Design review of an antibody Fv against a CHC2 zinc finger protein

The binder covers a surface of strands and loops on a bacterial CHC2 zinc finger domain-containing protein, where aromatic and aliphatic side chains lie among charged residues and beside a glycine-rich stretch. All structures and outcomes here are computed, and none has been confirmed by experiment.

Target sequence: IPERFLDELIARTDLVDLVSESVHLTKKGSSYWGCCPFHSEKTPSFHVVPDRQIYKCFGCGKGGGAINFVMELENLSFREA

Starting Fv: VH: QVQLQESGPGLVKPSQTLSLTCSFSGFSLSTLGRGVGWIRQPSGKGLEWLAHISWKDFKYYNPSLKSRLTISKDTSKNQVSLKITSVTAADTAVYFCAHGNLEKLAFDYWGQGTLVTVSS VL: DIQMTQSTSSLSASVGDRVTITCRASQSILRVLNWYQQKPGKAVKLLIYYADSLQSGVPSRFSGSGSGTDYTLTISSLQQEDFATYFCQQDLDKYYTFGQGTKLEIK

This is the structural model for those sequences.
């Protein structure tokens, strides 16, 4: 599958569903919280806003949409390898 | 109602450390999704973000000033402090603190500002 | 890092005019874009967050629009109290970058 087509599929994926594959999310009010996958923490600071399809971590400060999330995970996996 | 008020020395000599305090009410920095930011404005110029501290004590600094800035909080007193070391005339500005709201991703309430002048 | 540009530093307008103020980001900010109003000697006020959401207590004559890199603030019928400086700001990352400001003056 061409990489640009994969990017389009990722951009249209529901962010909560996408993040949930890697992060345990708990609903609190109208949004979701979990422990950030991009830095070490034991209490939640990673926020997913479903109606805006964005995330932001109040710990490491990273934010974005579905594509940004996948790119950050790929970057993290590459460095660990 | 969320309210913030800045206090500072008014006048600071070059090379000294500028200490600022933000006192606030109507929210707690122990509450999930809350933060306090510091923003400054030199006379006749735009707004420059300086630092932010979250309810989890995560601290972010403007990278151009990072080595000179220290932000801290005292949750029991509802206060946030900012220190700027080795000040020069370029640090003369009005300094604001503001409530960071994670649900809006915005600084939704600001203090009135306090003027700090760096002069001999 | 994300830079925010307000290319117009000042605008002149009359009461009753429709006014637009523009803001450009150096990269997509996913509509995480805020508009603030500042009057001399006053606290800064949030007007719009998430590009188009109106802050509580802000008159409905203020509206926001845009996506990607290009955003606008619109005042549909300018009032005397609306003469101020307007700043855009991105809140997508940890650097909270402001535009340079656009001063709205009486013609």
């Amino acid at each position: 599958i061409p990489e640009r087509f994969l990017d389009e599929l990722i951009a249209r994926t529901d962010l909560v569903d996408l993040v949930s594959e890697s992060v345990h999310l708990t609903k609190k009010g109208s949004s979701y919280w979990g422990c950030c996958p991009f830095h070490s923490e034991k209490t939640p600071s990673f926020h997913v806003v479903p109606d805006r399809q964005i995330y932001k971590c109040f710990g490491c400060g990273k934010g974005g949409g579905a594509i940004n999330f996948v790119m950050e995970l790929e970057n993290l996996s590459f460095r660990e390898a | 109602q969320v309210q913030l008020q800045e206090s500072g020395p008014g006048l600071v000599k070059p090379s000294q450390t500028l200490s600022l305090t933000c006192s606030f009410s109507g929210f707690s920095l122990s509450t999930l999704g809350r933060g306090v930011g510091w923003i400054r404005q030199p006379s006749g110029k735009g707004l420059e973000w300086l630092a932010h501290i979250s309810w989890k004590d995560f601290k972010y600094y403007n990278p151009s000033l990072k080595s000179r800035l220290t932000i801290s909080k005292d949750t029991s007193k509802n206060q946030v402090s900012l220190k700027i070391t080795s000040v020069t005339a370029a640090d003369t500005a009005v300094y604001f603190c503001a409530h960071g709201n994670l649900e809006k991703l915005a600084f939704d309430y600001w203090g009135q500002g306090t003027l700090v002048t760096v002069s001999s | 890092d994300i830079q925010m540009t307000q290319s117009t530093s000042s605008l002149s307008a009359s009461v009753g005019d429709r006014v637009t103020i523009t803001c450009r980001a150096s990269q997509s900010i996913l509509r995480v874009l805020n508009w603030y109003q500042q009057k001399p000697g006053k606290a800064v006020k949030l007007l719009i967050y998430y590009a188009d959401s109106l802050q509580s207590g802000v008159p409905s004559r203020f509206s926001g629009s845009g996506s990607g890199t290009d955003y606008t603030l619109t005042i549909s019928s300018l009032q005397q109290e609306d003469f101020a400086t307007y700043f855009c700001q991105q809140d997508l990352d940890k650097y909270y970058t402001f535009g340079q400001g656009t001063k709205l003056e009486i013609k």

Binder residues carry H: for the heavy chain or L: for the light chain, and residues without a prefix belong to the target. Numbering is sequential along each chain. Each candidate is built on the running best, initially the starting Fv, and compared with it.

The L:Ser53Lys + L:Asp91Pro variant is predicted to bind more tightly than the starting Fv. In CDR-L2, the lysine trades a hydrogen bond to Arg52 for a salt bridge with Asp51. In CDR-L3, the proline gives up a salt bridge with Lys56 but keeps the backbone hydrogen bond, and neighbouring L:Leu92 gains one to the same residue. This candidate cannot separate the two substitutions, and both are carried forward.

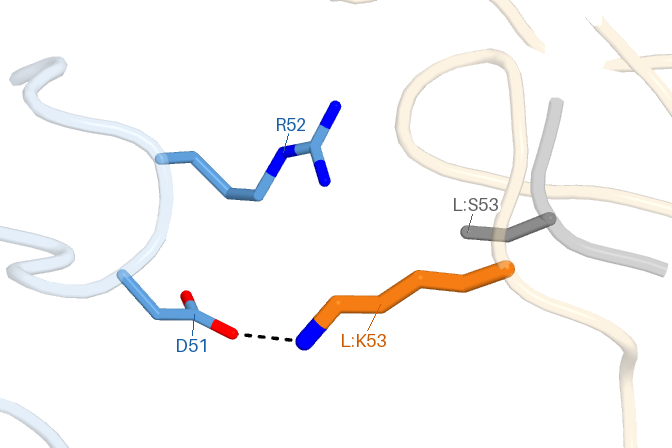
L:Ser53Lys beside Asp51 and Arg52, with the old side chain gray, the new one orange and the target's residues blue. Each close-up shows one of several predicted models, with close polar atoms joined by dashes; only those that persist from model to model count as bonds in the text.

When H:Leu32Trp + L:Asp93Trp is introduced, predicted binding is essentially unchanged. The CDR-H1 tryptophan stays against Trp33 and also reaches Lys28. The CDR-L3 tryptophan lies over Gly63, Gly64 and Asn68 but loses the backbone hydrogen bond to Lys56. Added packing may simply offset lost hydrogen bonding, and neither substitution is kept.

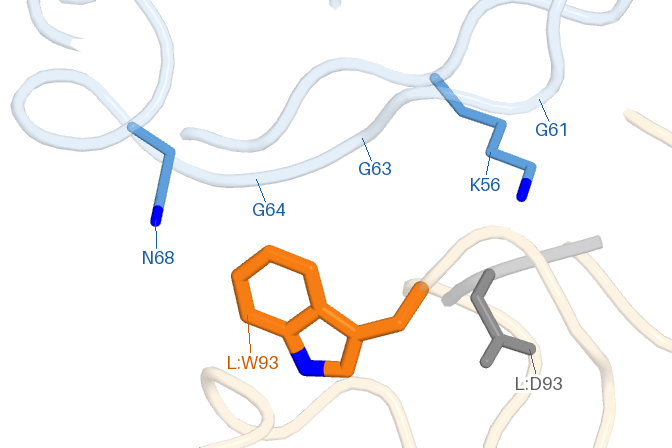
L:Asp93Trp with target Lys56, Gly61, Gly63, Gly64 and Asn68.

H:Leu105Phe is expected to make the binder less potent than the running best. This CDR-H3 leucine rests on Lys56 and Phe58, and the ring extends that contact to His47 and Ile54. The wider contact does not explain the loss, though the site may be too tight for a rigid ring. Leucine stays.

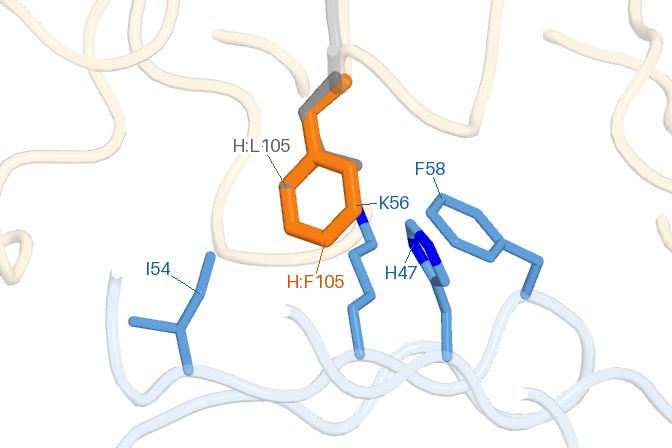
H:Leu105Phe with target His47, Ile54, Lys56 and Phe58.

For H:Ser54Ile + H:Trp55Met, predicted affinity is compromised. In CDR-H2, isoleucine meets Phe58 more fully than serine does, while methionine keeps the tryptophan's contacts with Trp33 and Ser45 but loses Phe58. Nearby, H:Lys56 loses its salt bridge with Glu41. The broad indole may span this aromatic patch better than a flexible chain, but either substitution could be responsible, and both are dropped.

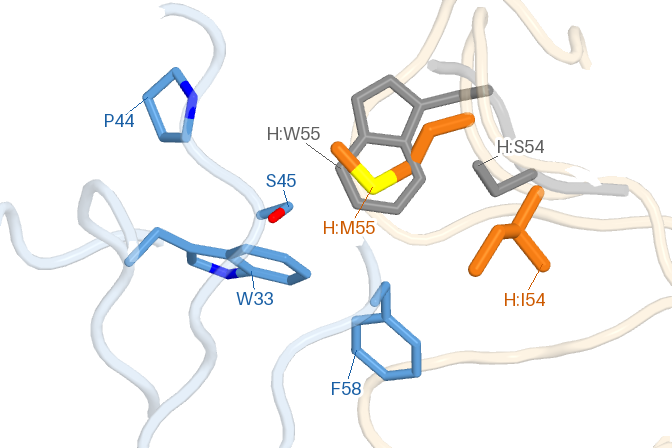
H:Ser54Ile + H:Trp55Met with target Trp33, Pro44, Ser45 and Phe58.

With H:Ser54Thr + H:Tyr60Met, the modelled interaction is reinforced. Threonine, like serine, only grazes Phe58. Methionine gives up the tyrosine's hydrogen bonds to the backbone of Cys57, Phe58, Gly59 and Gly61, and makes only faint contact with that loop. The contacts do not account for the gain, but this CDR-H2 pair joins the running best.

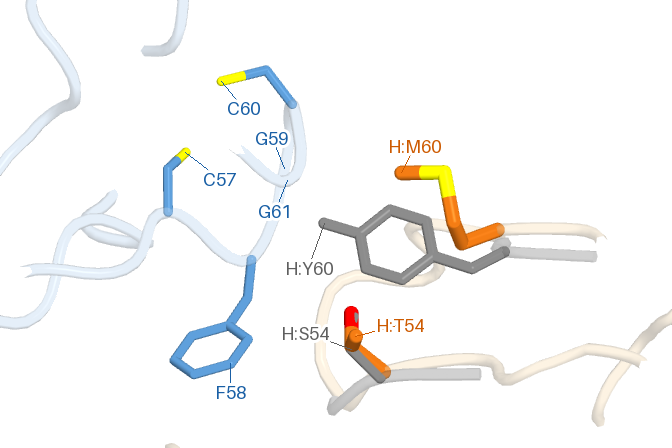
H:Ser54Thr + H:Tyr60Met with the target segment from Cys57 to Gly61.

The L:Lys53Arg variant is predicted to bind about as well as the running best. Both side chains form a salt bridge with Asp51 and lie against Arg52 despite the like charge, so either cation appears to serve. Lysine remains.

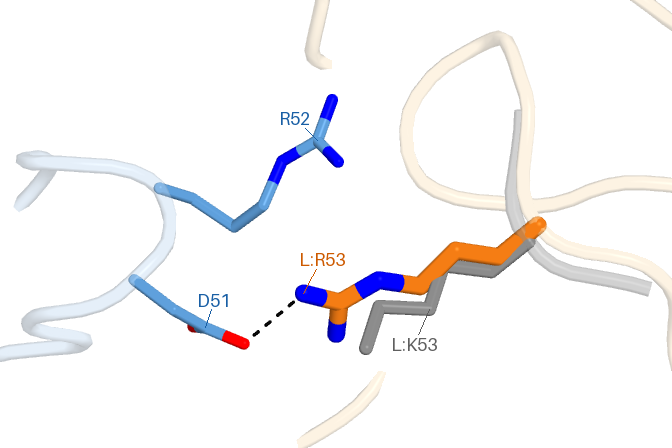
L:Lys53Arg with target Asp51 and Arg52.

When L:Lys53Tyr + L:Asp93Gln is introduced, predicted binding is weakened. Tyrosine replaces the Asp51 salt bridge with hydrogen bonds to Asp51 and Arg52, while glutamine preserves the backbone bond to Lys56. Across the interface, H:Trp55 loses Ser45 and Phe58, and H:Lys56 loses its Glu41 salt bridge. The cost could be local or come from this wider shift, and the pair is discarded.

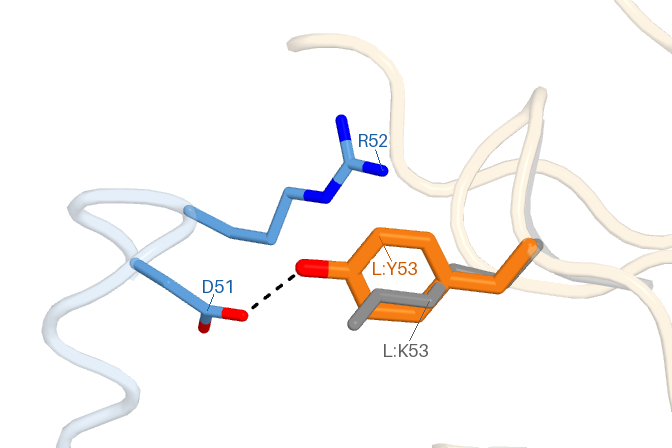
L:Lys53Tyr with target Asp51 and Arg52.

L:Tyr96Pro is expected to render the binder less potent. This CDR-L3 tyrosine only brushes Lys56 and Phe58, and proline makes no lasting contact. H:Trp55 again parts from Ser45 and Phe58, and H:Lys56 loses its bridge to Glu41, suggesting that the tyrosine helps position the surrounding loops. It is retained.

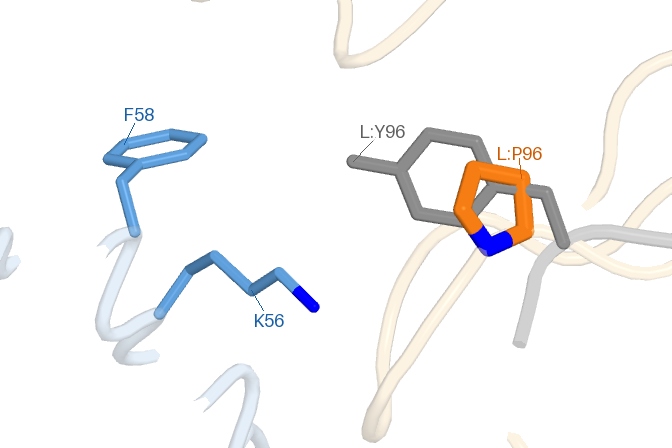
L:Tyr96Pro with target Lys56 and Phe58.

For the reversion L:Pro91Asp, predicted affinity is severely compromised. Aspartate restores the salt bridge with Lys56 and keeps the backbone hydrogen bond, while L:Lys53 loses its bridge to Asp51. This isolates the proline as valuable in the running best, and it stays. It may hold CDR-L3 in a suitable shape, or avoid the cost of stripping water from a carboxylate.

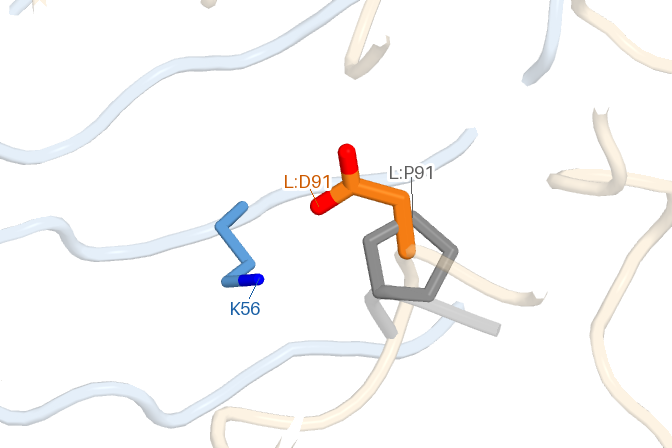
L:Pro91Asp with target Lys56.

Owing to L:Tyr50Ile, the modelled interaction is greatly undermined. Isoleucine keeps this CDR-L2 position's backbone hydrogen bond and packing with Arg52, although L:Lys53 no longer rests on that arginine. These modest changes hardly explain so large a loss; perhaps a flat ring fits beside arginine better than a branched chain. The substitution is rejected.

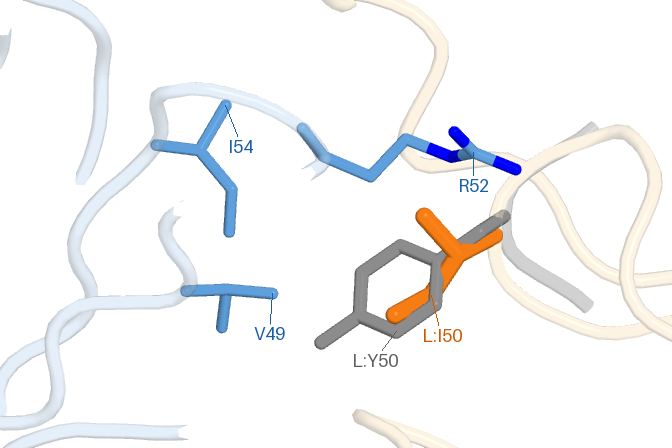
L:Tyr50Ile with target Val49, Arg52 and Ile54.

H:Phe58Asn is expected to make the binder more potent. The smaller CDR-H2 side chain still meets the target's Phe58 and Gly59 but no longer reaches His39 or Ser45. A compact polar group may suit the loop backbone here better than a large ring, although no new hydrogen bond appears. Asparagine is carried forward.

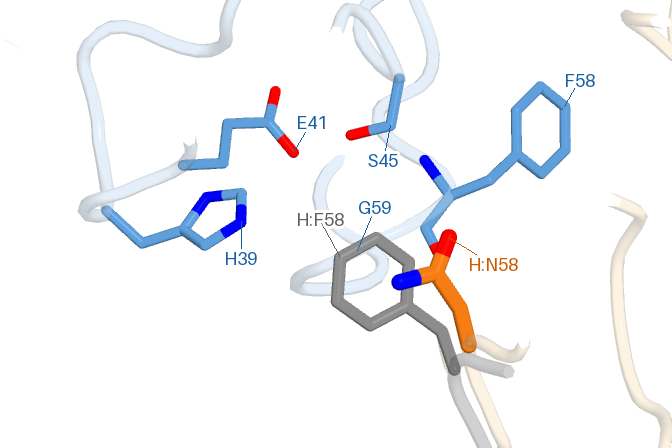
H:Phe58Asn with target His39, Glu41, Ser45, Phe58 and Gly59.

The L:Tyr50Lys variant is predicted to bind far less tightly than the running best. Lysine gains a salt bridge with Asp51 and keeps the Arg52 contacts, but loses the tyrosine's packing against Val49 and Ile54. Together with the isoleucine result, this suggests that neither charge nor hydrophobicity alone replaces the ring. Tyrosine stays.

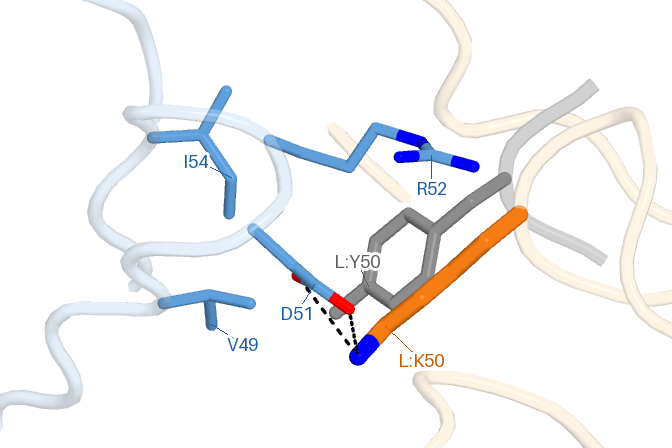
L:Tyr50Lys with target Val49, Asp51, Arg52 and Ile54.

When H:Asn58Val is introduced, predicted binding is weakened. Valine touches Gly59 but loses the target's Phe58. Since asparagine outperforms both phenylalanine and valine, its polarity or shape probably matters beyond its small size, and it is kept.

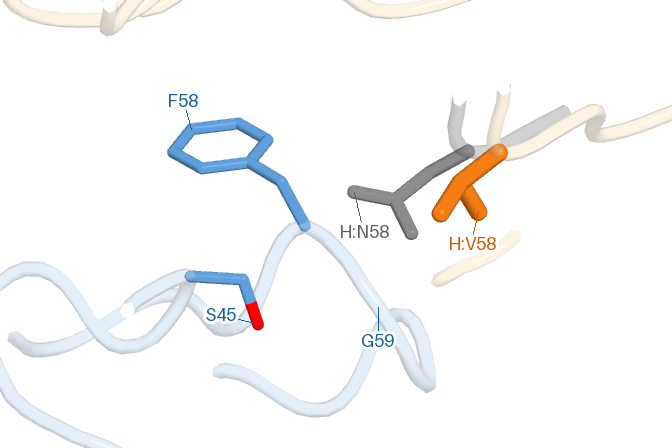
H:Asn58Val with target Ser45, Phe58 and Gly59.

H:Lys56Leu is expected to leave the binder about equally potent. Leucine lies against Thr43 and Ser45 but cannot form the lysine's Glu41 salt bridge or its hydrogen bonds to Thr43. These polar CDR-H2 contacts seem to bring little net benefit, perhaps because water competes for them. The running best keeps lysine.

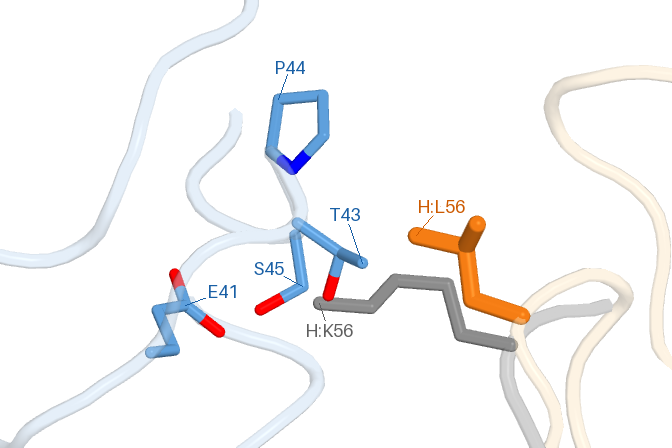
H:Lys56Leu with target Glu41, Thr43, Pro44 and Ser45.

For H:Leu102Ala, predicted affinity is improved. In the running best this CDR-H3 leucine rests only on Phe58, whereas alanine meets Trp33 as well. The shorter side chain may let the loop settle closer to both rings. The gain comes even though H:Glu103 loses packing against His47 and L:Lys53 loses its Asp51 salt bridge. Alanine is carried forward.

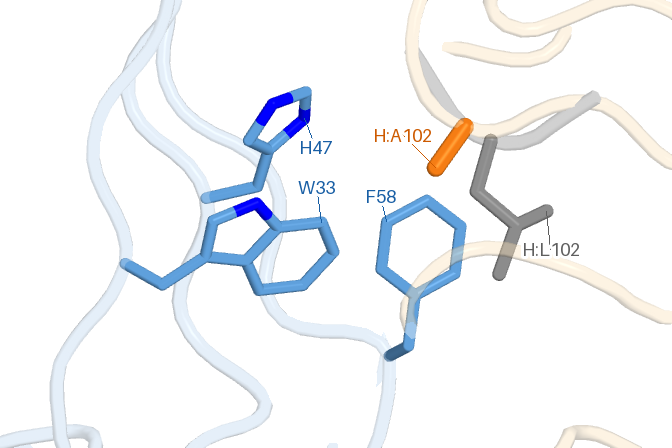
H:Leu102Ala with target Trp33, His47 and Phe58.

With L:Leu92Phe, the modelled interaction is essentially undisturbed. This CDR-L3 position keeps its backbone hydrogen bond to Lys56 while its packing moves from Gly63 to Gly64. L:Lys53 regains the Asp51 salt bridge and L:Lys94 loses a backbone bond to Gly61, changes that may cancel. Leucine remains.

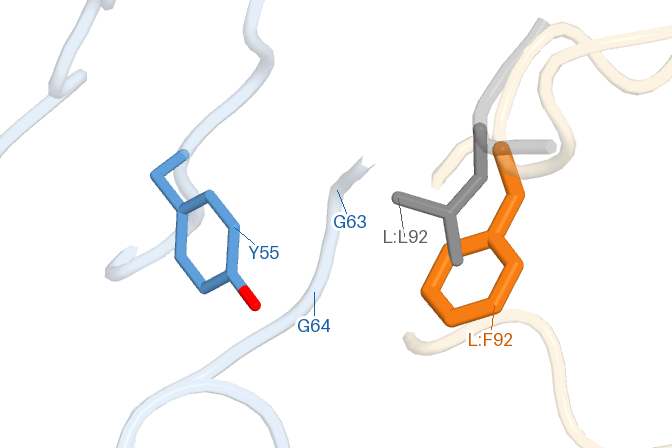
L:Leu92Phe with target Tyr55, Gly63 and Gly64.

The L:Leu92Ile variant is predicted to bind about as well as the running best. Isoleucine covers Gly63 and Gly64 but loses the backbone bond to Lys56, while L:Leu30 gains contact with Ile54. The glycine surface appears to accept several hydrophobic shapes, and the substitution is not adopted.

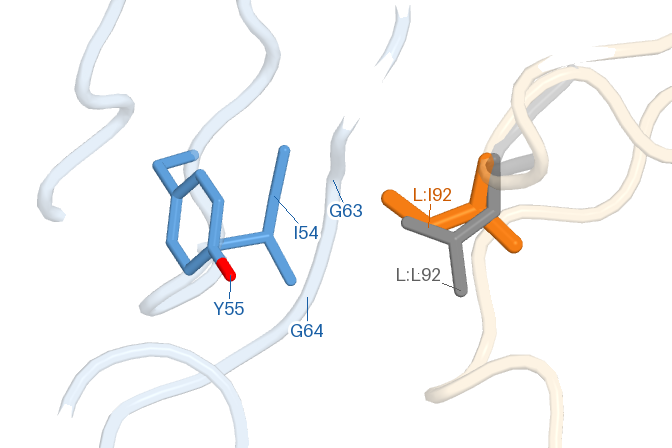
L:Leu92Ile with target Ile54, Tyr55, Gly63 and Gly64.

When H:Ala102Ile is introduced, predicted binding is weakened. Isoleucine touches Trp33 and Phe58 just as alanine does, but H:Trp55 loses Ser45 and L:Tyr50 loses Ile54. As with leucine, the extra bulk may keep the binder from seating closely. Alanine stays.

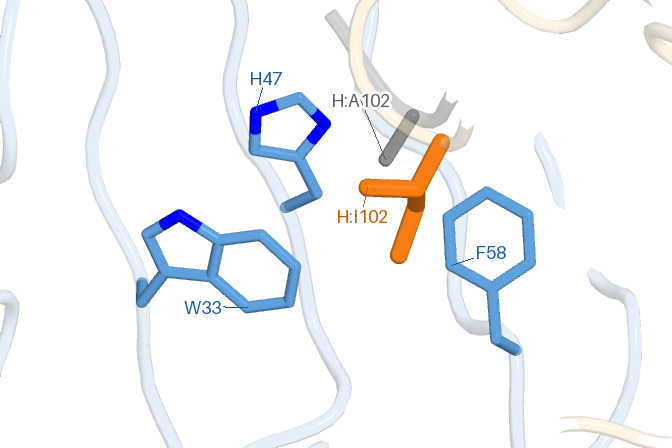
H:Ala102Ile with target Trp33, His47 and Phe58.

The overall best design carries H:Ser54Thr + H:Phe58Asn + H:Tyr60Met + H:Leu102Ala + L:Ser53Lys + L:Asp91Pro. It is predicted to bind far better than the starting Fv, and its interface is modelled with confidence.

Final Fv: VH: QVQLQESGPGLVKPSQTLSLTCSFSGFSLSTLGRGVGWIRQPSGKGLEWLAHITWKDNKMYNPSLKSRLTISKDTSKNQVSLKITSVTAADTAVYFCAHGNAEKLAFDYWGQGTLVTVSS VL: DIQMTQSTSSLSASVGDRVTITCRASQSILRVLNWYQQKPGKAVKLLIYYADKLQSGVPSRFSGSGSGTDYTLTISSLQQEDFATYFCQQPLDKYYTFGQGTKLEIK

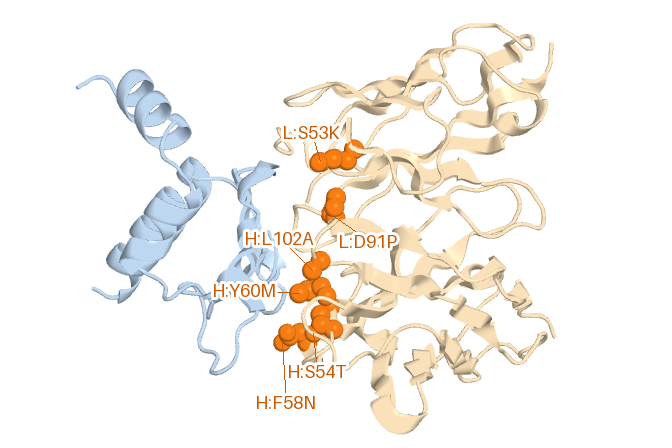
The whole final complex, with the target pale blue, the binder pale orange and the side chains that differ from the start as orange spheres.

Over the target's Trp33 and Phe58, the predictions favor close fit more than added bulk: a small alanine at H:102, leucine rather than phenylalanine at H:105, and a compact polar asparagine at H:58. H:Trp55 spans this patch and is worth preserving, although its replacement is tested only in a pair. H:Thr54 and H:Met60 are likewise supported only together.

On the light chain, the predictions most strongly favor the aromatic L:Tyr50 against Arg52 and Ile54, and L:Pro91 in a CDR-L3 that holds Lys56 through backbone hydrogen bonds. Lysine and arginine serve equally at L:53, though the Asp51 salt bridge is absent from the final model. L:92 tolerates different hydrophobic side chains, and H:56 accepts lysine or leucine. The changes to avoid are larger aliphatic residues at H:102, proline in place of L:Tyr96, loss of the ring at L:50, and trading L:Tyr50 or L:Pro91 for a salt bridge.